Nanobody substitutions at a helical surface of ribosomal protein uL29

The target is uL29, a protein of the large ribosomal subunit, from the Terrabacteria group. The site is a helical surface mixing exposed hydrophobic side chains with polar and charged ones.

Target sequence: MRPQEIRALSDVELQARLRSVQEELFNLRFQMAIGQLQNYNRLTELKRDIARLKTEMRMRELRRQSA

Starting nanobody (VHH): QVQLVESGGGSVQAGGSLRLSCAASGVTSSIEYMGWFRQAPGKQREFVAAIEIGSGLTYYADSVKGRFTITRDNAKNTMYLQMDSLKPEDTAVYYCNALARLSPNYYRAYWGQGTQVTVSS

In silico complex, binder last:
């Protein structure tokens, strides 16, 4: 996901997107474990997306606390 | 070298409840997910629920959301599946599963022997 796309999400959408990415990562790790994973680059992309989503959530939390 | 042992299966009337247990033993420190799959006669094995060991984050198939609850007892390396509001469609052999991380990008799946759940209408 691009940073602009992440910043455009509402708080509710951000949480839902994080859950969706976490679910996909779990599914790919399971596919890897049974020898069926085809796209290892997707694993890397999902890990990066989780980090970016969590960073944005933390930044929004910090902005709310600085009032 | 992980062994998984299921228990708690049985027969119940529709609308009833059952609690499945899965005890893990052996080299369990590498397990990152534990979960349940099920297989009805003539169907493919399907995902039911999982828990991520470190975070406690839970995952559910849409067909069981709101009815099934997965939990883990950290002290005993035991995972539970509380199954409420059971339907005949839930009838299947339920398998405990664990995903162990063997290296940064390699996971291995371990499976139990399965426990039968039968829900009569």
């Amino acid at each position: 996901m691009r940073p602009q796309e992440i910043r455009a999400l509402s708080d509710v959408e951000l949480q839902a997107r994080l859950r969706s990415v976490q679910e996909e990562l779990f599914n790919l790790r399971f596919q890897m474990a049974i020898g069926q994973l085809q796209n290892y680059n997707r694993l890397t992309e999902l890990k990066r997306d989780i980090a970016r989503l969590k960073t944005e959530m933390r930044m929004r939390e910090l902005r709310r606390q600085s009032a | 070298q992980v062994q998984l042992v299921e228990s708690g299966g049985g027969s119940v009337q529709a609308g009833g409840s059952l609690r499945l247990s899965c005890a893990a033993s052996g080299v369990t420190s590498s397990i990152e997910y534990m979960g349940w799959f099920r297989q009805a006669p003539g169907k493919q094995r399907e995902f039911v629920a999982a828990i991520e060991i470190g975070s406690g984050l839970t995952y559910y198939a849409d067909s069981v959301k709101g009815r099934f609850t997965i939990t883990r007892d950290n002290a005993k390396n035991t995972m539970y599946l509380q199954m409420d509001s059971l339907k005949p469609e839930d009838t299947a052999v339920y398998y405990c599963n664990a995903l162990a991380r063997l290296s940064p990008n390699y996971y291995r799946a371990y499976w139990g022997q399965g426990t039968q759940v039968t829900v009569s209408s």

Numbering is sequential along each chain, not by an antibody scheme. All structures and binding changes are computed, and none has been checked by measurement. Each variant is compared with the parent, the best design so far, and substitutions are always in the binder.

Variant 1. In Y59E/P104F, the outgoing CDR2 Tyr59 rests against target Gln22, Glu23 and Phe26, while CDR3 Pro104 grazes target Lys47. Predicted binding favours the parent by a wide margin. No reliable pose emerges, possibly because glutamate removes an aromatic contact and brings negative charge near target Glu23.

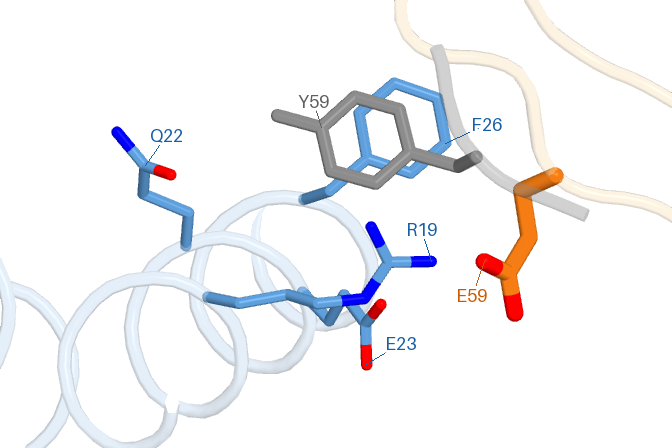
Y59E beside target Arg19, Gln22, Glu23 and Phe26, with the old side chain gray, the new one orange and target residues blue. Here and below, any dashes link polar atoms that lie close in one sampled model; the text goes by what most predictions agree on, which may be fewer bonds.

Variant 2. Y33W/L57Y replaces CDR1 Tyr33, which lies against target Phe26 and Arg29 and hydrogen-bonds to the latter, and CDR2 Leu57, which contacts target Arg19 and Gln22. Following this change, the binder is expected to bind far less tightly. Its placement is uncertain, and either larger side chain could crowd the interface.

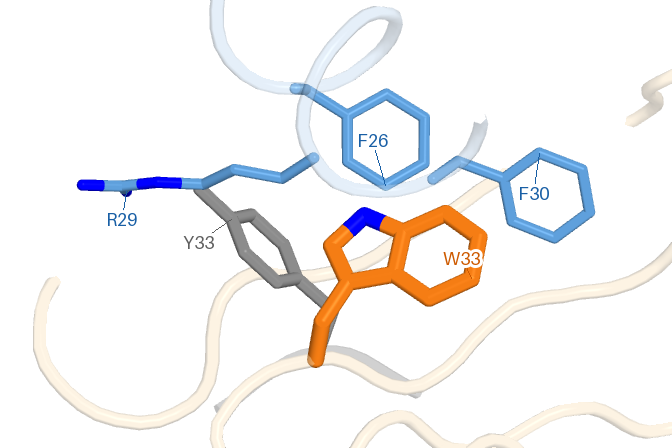
Y33W, overlaid on the parent's pose, with target Phe26, Arg29 and Phe30.

Variant 3. Y33Q/L57I alters the same positions, facing target Phe26 and Arg29, and Arg19 and Gln22, respectively. Once it is in place, modelled binding is much looser, with no dependable pose. Glutamine can hydrogen-bond but may be a poor substitute for the ring in this arrangement.

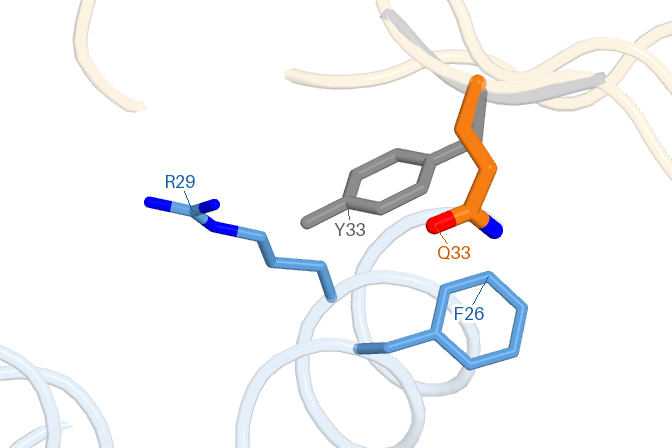
Y33Q, overlaid on the parent's pose, with target Phe26 and Arg29.

Variant 4. Y33F/Y107V changes Tyr33 along with CDR3 Tyr107, which touches target Arg29, Met32 and Ala33. Predicted affinity is far lower than the parent's, and the complex is poorly defined. Both tyrosines hydrogen-bond to target Arg29, which neither new side chain can do.

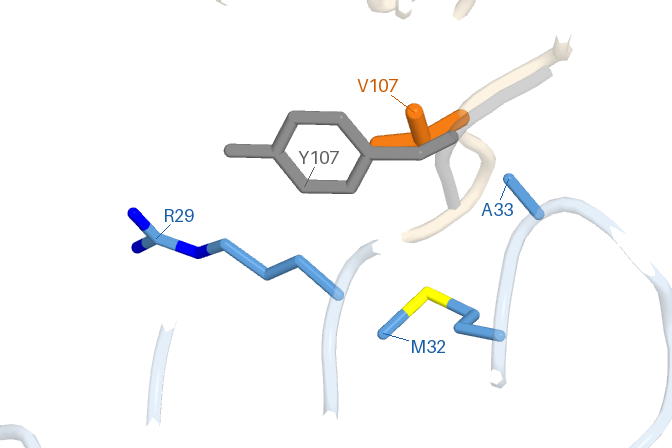
Y107V, overlaid on the parent's pose, with target Arg29, Met32 and Ala33.

Variant 5. A50I/L57D replaces CDR2 Ala50, which sits against target Phe26, and Leu57, beside target Arg19 and Gln22. Under this variant, the computed interaction is strongly disfavoured and no pose is convincing. Isoleucine may crowd the target's ring, or aspartate may sacrifice useful nonpolar contact.

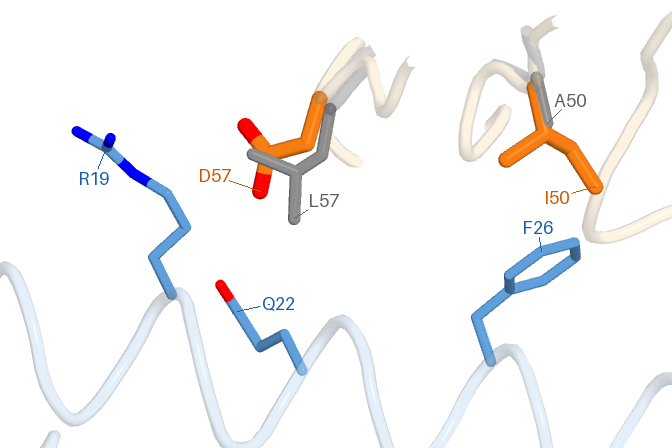
L57D and A50I with target Arg19, Gln22 and Phe26.

Variant 6. Y59H/Y107A removes the tyrosines covering target Gln22, Glu23 and Phe26, and Arg29, Met32 and Ala33, respectively. The parent holds a large predicted advantage. The variant cannot be placed reliably, plausibly because smaller side chains cover less of both patches.

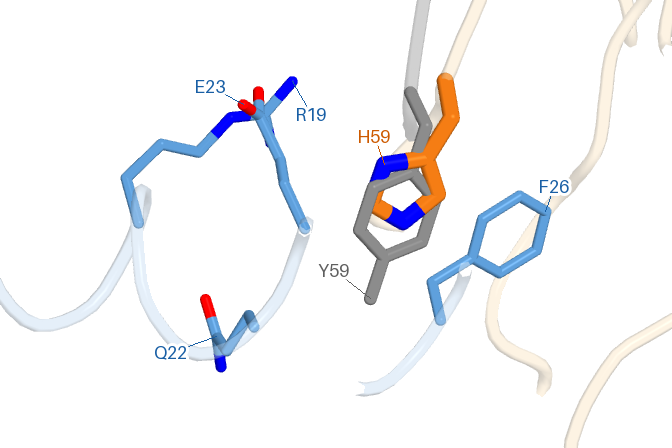
Y59H with target Arg19, Gln22, Glu23 and Phe26.

Variant 7. Y33T/L57I revisits Tyr33, against target Phe26 and Arg29, and Leu57, against target Arg19 and Gln22. The binder is predicted to bind much less tightly afterwards. Again no pose is dependable, so contacts cannot say which substitution is responsible.

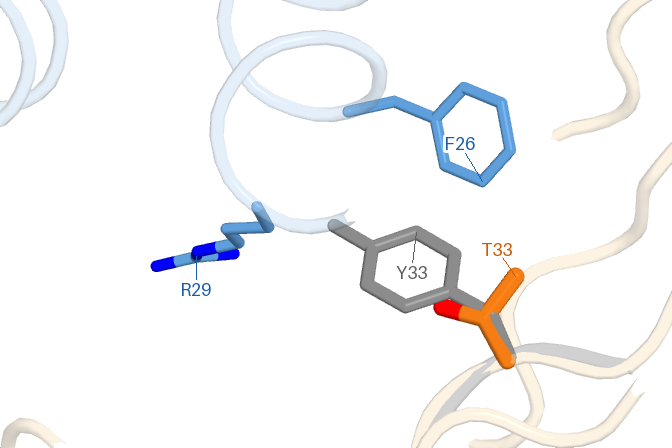
Y33T, overlaid on the parent's pose, with target Phe26 and Arg29.

Variant 8. Y33V/R101E replaces Tyr33, against target Phe26 and Arg29, and CDR3 Arg101, which has no stable target contact. With these in place, modelled binding is tighter, and the variant becomes the parent. The pose shifts: Val33 lies against target Arg29, Glu101 forms a salt bridge with target Lys47, and binder Glu32 pairs with both. Binder Phe37 gains target Ala33, while CDR2 loses contacts with target Arg19 and Glu23 and that between its Ala50 and target Phe26. Better charge matching probably outweighs these losses, though neither substitution is tested alone.

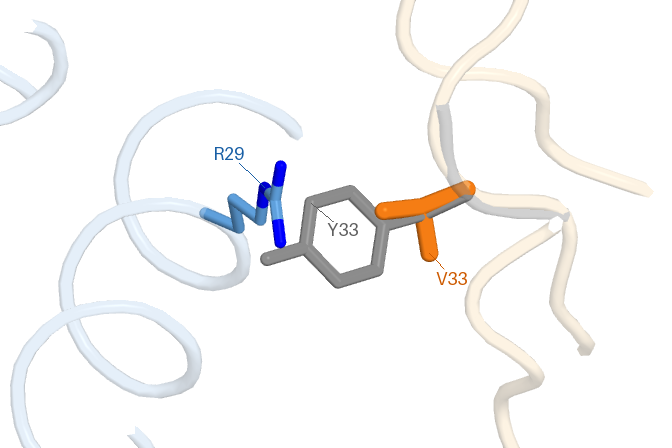
Y33V with target Arg29, the earlier binder overlaid on the variant's pose.

Variant 9. V33S/S103G changes Val33, against target Arg29, and CDR3 Ser103, which has no lasting contact. Predicted affinity is higher, and both are carried forward. Ser33 only brushes target Arg29 and Gly103 stays free of the target. Binder Leu57 gains contact with target Gln22, while binder Trp111 loses a hydrogen bond to the target's Ala33 backbone. These contacts do not clearly explain the gain.

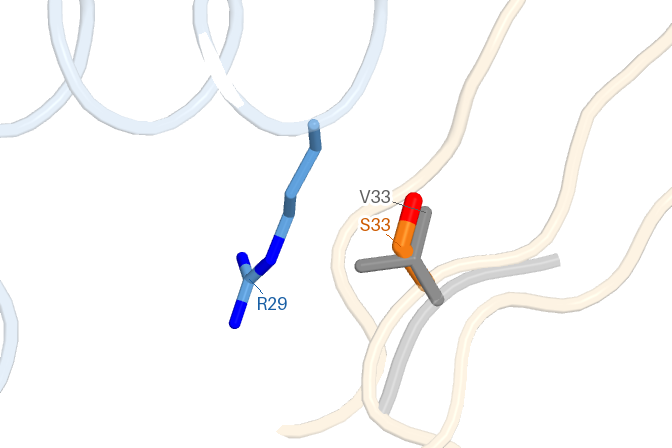
V33S with target Arg29.

Variant 10. E52D/L99I alters CDR2 Glu52, salt-bridged to target Arg29, and CDR3 Leu99, against target Arg29, Met32 and Ala33. The computed interaction is favoured, making this the parent. Asp52 keeps the salt bridge, and Ile99 keeps target Arg29 and Met32 but not Ala33. Binder Glu32, Ser33 and Ala50 settle against target Lys47, Arg29 and Phe26, respectively, suggesting that the shorter acid or reshaped hydrophobe allows a closer fit.

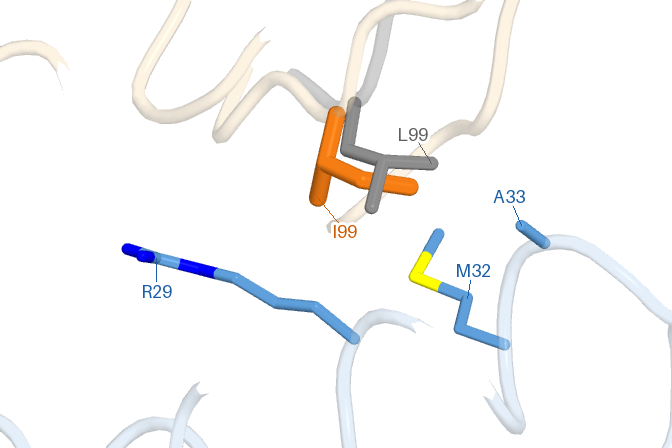
L99I with target Arg29, Met32 and Ala33.

Variant 11. S33G/Y107W replaces Ser33, against target Arg29, and Tyr107, which now lies among target Met32, Tyr40, Leu43 and Lys47 and hydrogen-bonds to target Thr44 and Lys47. The predicted advantage goes to the parent. Trp107 retains the packing but loses the bond to target Lys47, and Gly33 hardly reaches target Arg29. A new backbone hydrogen bond between binder Glu32 and target Arg29 apparently fails to compensate.

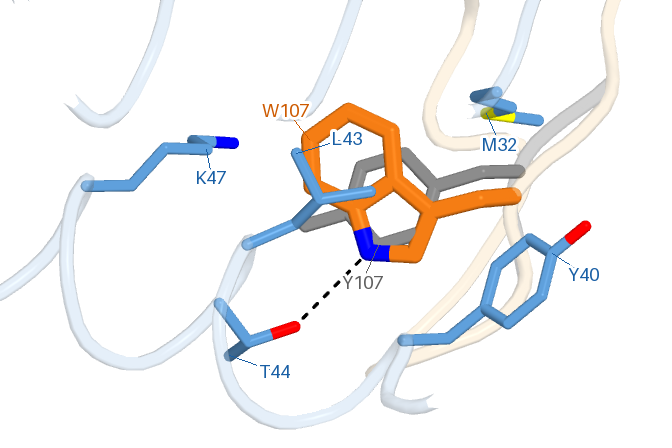
Y107W with target Met32, Tyr40, Leu43, Thr44 and Lys47.

Variant 12. S55R/N105K changes CDR2 Ser55, which grazes target Gln22, and CDR3 Asn105, which hydrogen-bonds to target Asn41 and Thr44. Following it, the binder is expected to bind less tightly. Arg55 touches target Ile50 but approaches target Arg29, while Lys105 rests on target Thr44 near Arg48, without the hydrogen bonds. Repulsion between positive charges probably contributes.

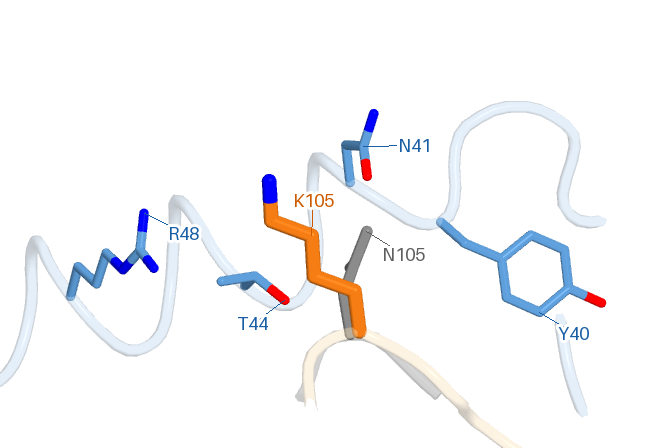
N105K with target Tyr40, Asn41, Thr44 and Arg48.

Variant 13. L57V/Y107H shrinks Leu57, against target Gln22, and Tyr107, in the target patch from Met32 to Lys47. Once they are changed, modelled binding is looser. Val57 scarcely reaches target Gln22, and His107 keeps the bond to target Lys47 but loses Tyr40 and Thr44. Binder Asn105 stops packing against target Asn41. Reduced coverage seems to outweigh a new hydrogen bond from binder Tyr59 to the target's Gln22 backbone.

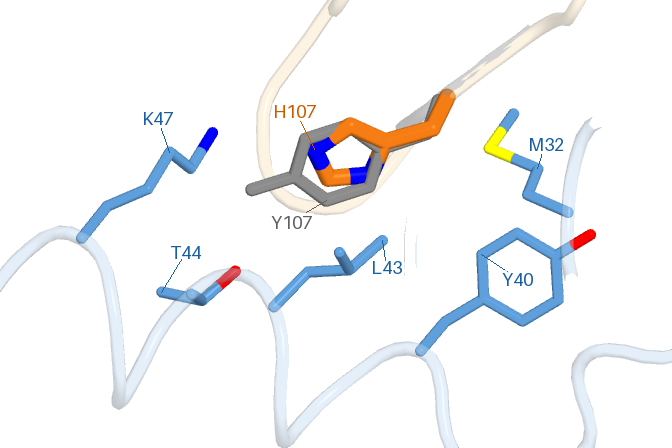
Y107H with target Met32, Tyr40, Leu43, Thr44 and Lys47.

Variant 14. E32Q/N105G replaces CDR1 Glu32, salt-bridged to target Arg29 and Lys47, and Asn105, bonded to target Asn41 and Thr44. Predicted affinity is lower than the parent's. Gln32 and Gly105 make only glancing contact, and binder Tyr107 loses its bond to target Lys47. Glutamine resembles glutamate in size, so the missing charge probably matters, alongside the lost hydrogen bonds.

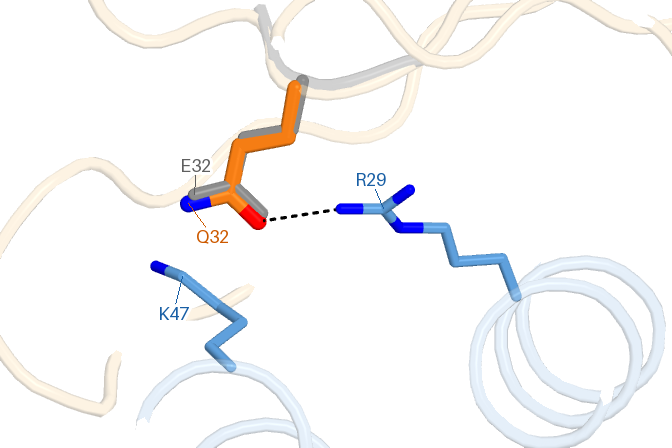
E32Q with target Arg29 and Lys47.

Variant 15. Y59L/Y107F replaces Tyr59, against target Phe26, and Tyr107, bonded to target Thr44 and Lys47. The computed interaction is strongly disfavoured. Both new residues keep their packing partners, but Phe107 lacks the hydroxyl for hydrogen bonding, and binder Phe47 leaves target Phe26. These losses likely outweigh new contacts with target Phe26 (binder Asp52) and Ala33 (binder Ala109 and Trp111).

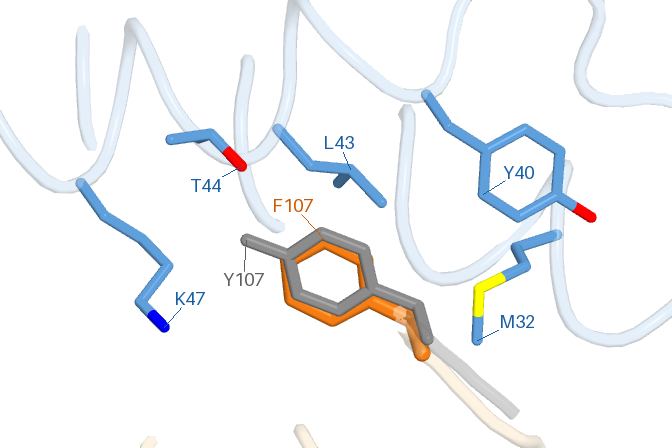
Y107F with target Met32, Tyr40, Leu43, Thr44 and Lys47.

Variant 16. Y59T/R108T changes Tyr59, against target Phe26, and CDR3 Arg108, which grazes target Met32. Predicted binding strongly favours the parent. The contact partners are unchanged and do not explain this, although threonine offers much less surface than a tyrosine ring.

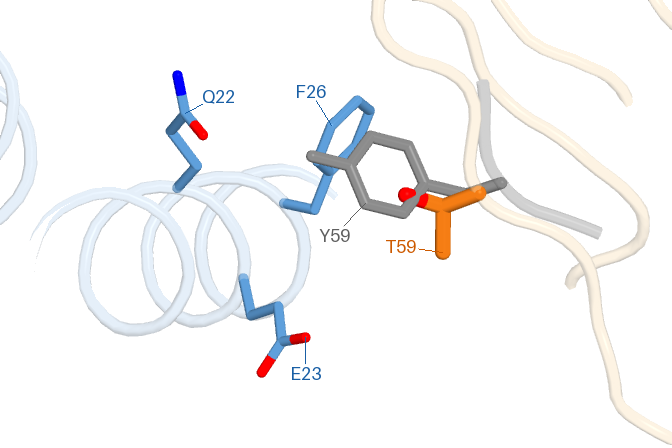
Y59T with target Gln22, Glu23 and Phe26.

Variant 17. S33Y/E101R restores the starting residues in place of Ser33, against target Arg29, and Glu101, paired with target Lys47. The binder is then expected to bind far less tightly. The pose shifts, recovering early contacts with target Arg19, Glu23 and Phe30, and Tyr33 again meets target Phe26 and Arg29. Neither Arg101 nor binder Glu32 pairs with target Lys47, supporting the inference that this charge pairing is valuable.

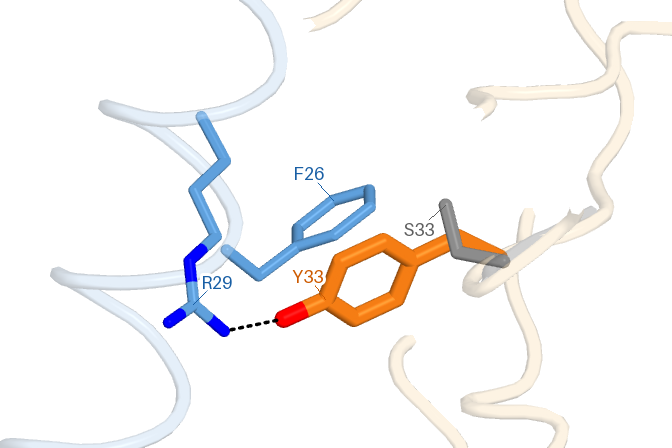
S33Y with target Phe26 and Arg29, the parent overlaid on the variant's pose.

Variant 18. S33T/Y59R replaces Ser33 and Tyr59, which lie against target Arg29 and Phe26, respectively. With both in place, modelled binding is much looser. Thr33 hydrogen-bonds to target Arg29 and Arg59 still touches target Phe26, but binder Tyr107 loses its bond to target Lys47. That loss, the missing ring or the added positive charge may be responsible.

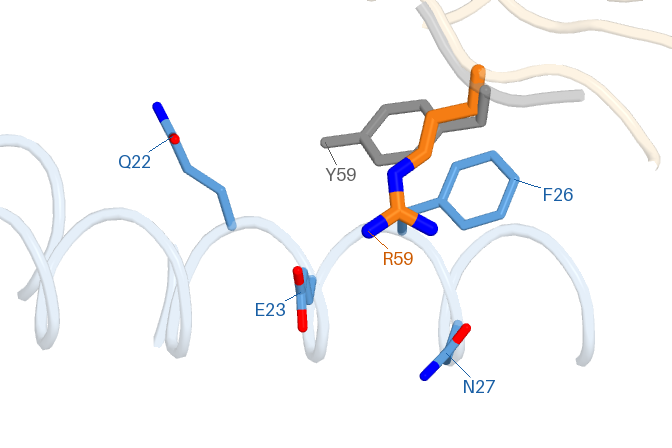
Y59R with target Gln22, Glu23, Phe26 and Asn27.

Variant 19. S33T/I99V changes Ser33, against target Arg29, and Ile99, against target Arg29 and Met32. Predicted affinity is far lower. Thr33 again hydrogen-bonds to target Arg29, but Val99 retains only target Met32, and binder Ala50 leaves target Phe26. The added bond seemingly cannot offset looser packing.

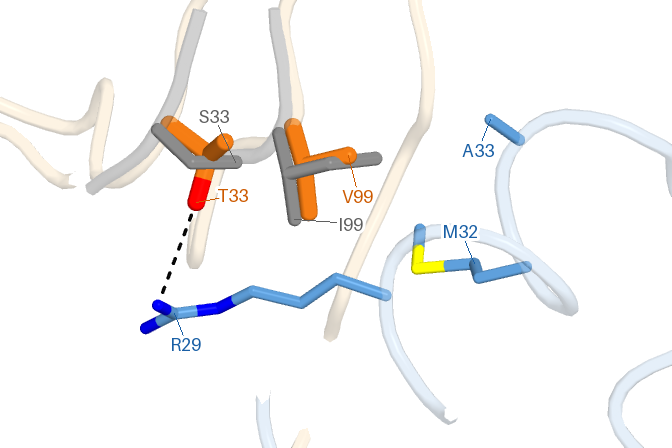
I99V and S33T with target Arg29, Met32 and Ala33.

The best design is variant 10, carrying Y33S/E52D/L99I/R101E/S103G relative to the start. Its interface is modelled with confidence, and it is predicted to bind far better than the starting nanobody.

Final sequence: QVQLVESGGGSVQAGGSLRLSCAASGVTSSIESMGWFRQAPGKQREFVAAIDIGSGLTYYADSVKGRFTITRDNAKNTMYLQMDSLKPEDTAVYYCNAIAELGPNYYRAYWGQGTQVTVSS

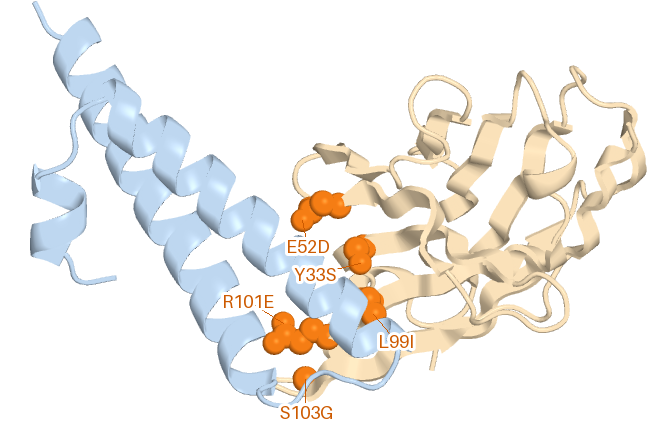
The final complex, with the target pale blue, the binder pale orange and side chains that differ from the start as orange spheres.

The predictions favour acidic binder residues around the target's positive charges: Asp52 at Arg29, Glu101 at Lys47, and Glu32 spanning both. They favour a small residue at binder position 33, best serine, with Ile99 covering target Arg29 and Met32. Target Phe26, Phe30 and Ala33 suit a hydrophobic cradle of binder Phe37, Phe47, Ala50, Tyr59 and Trp111, with Leu57 at target Gln22. Binder Tyr107 supplies both a ring for target Met32, Tyr40 and Leu43 and a hydroxyl for target Thr44 and Lys47, while binder Asn105 hydrogen-bonds to target Asn41 and Thr44.

The predictions argue against replacing Tyr59 or Tyr107, neutralising Glu32, shortening Ile99, placing glycine, threonine or a bulky ring at position 33, or introducing positive charge at 55, 101 or 105. Because every variant combines two substitutions, these single-position preferences remain inferences.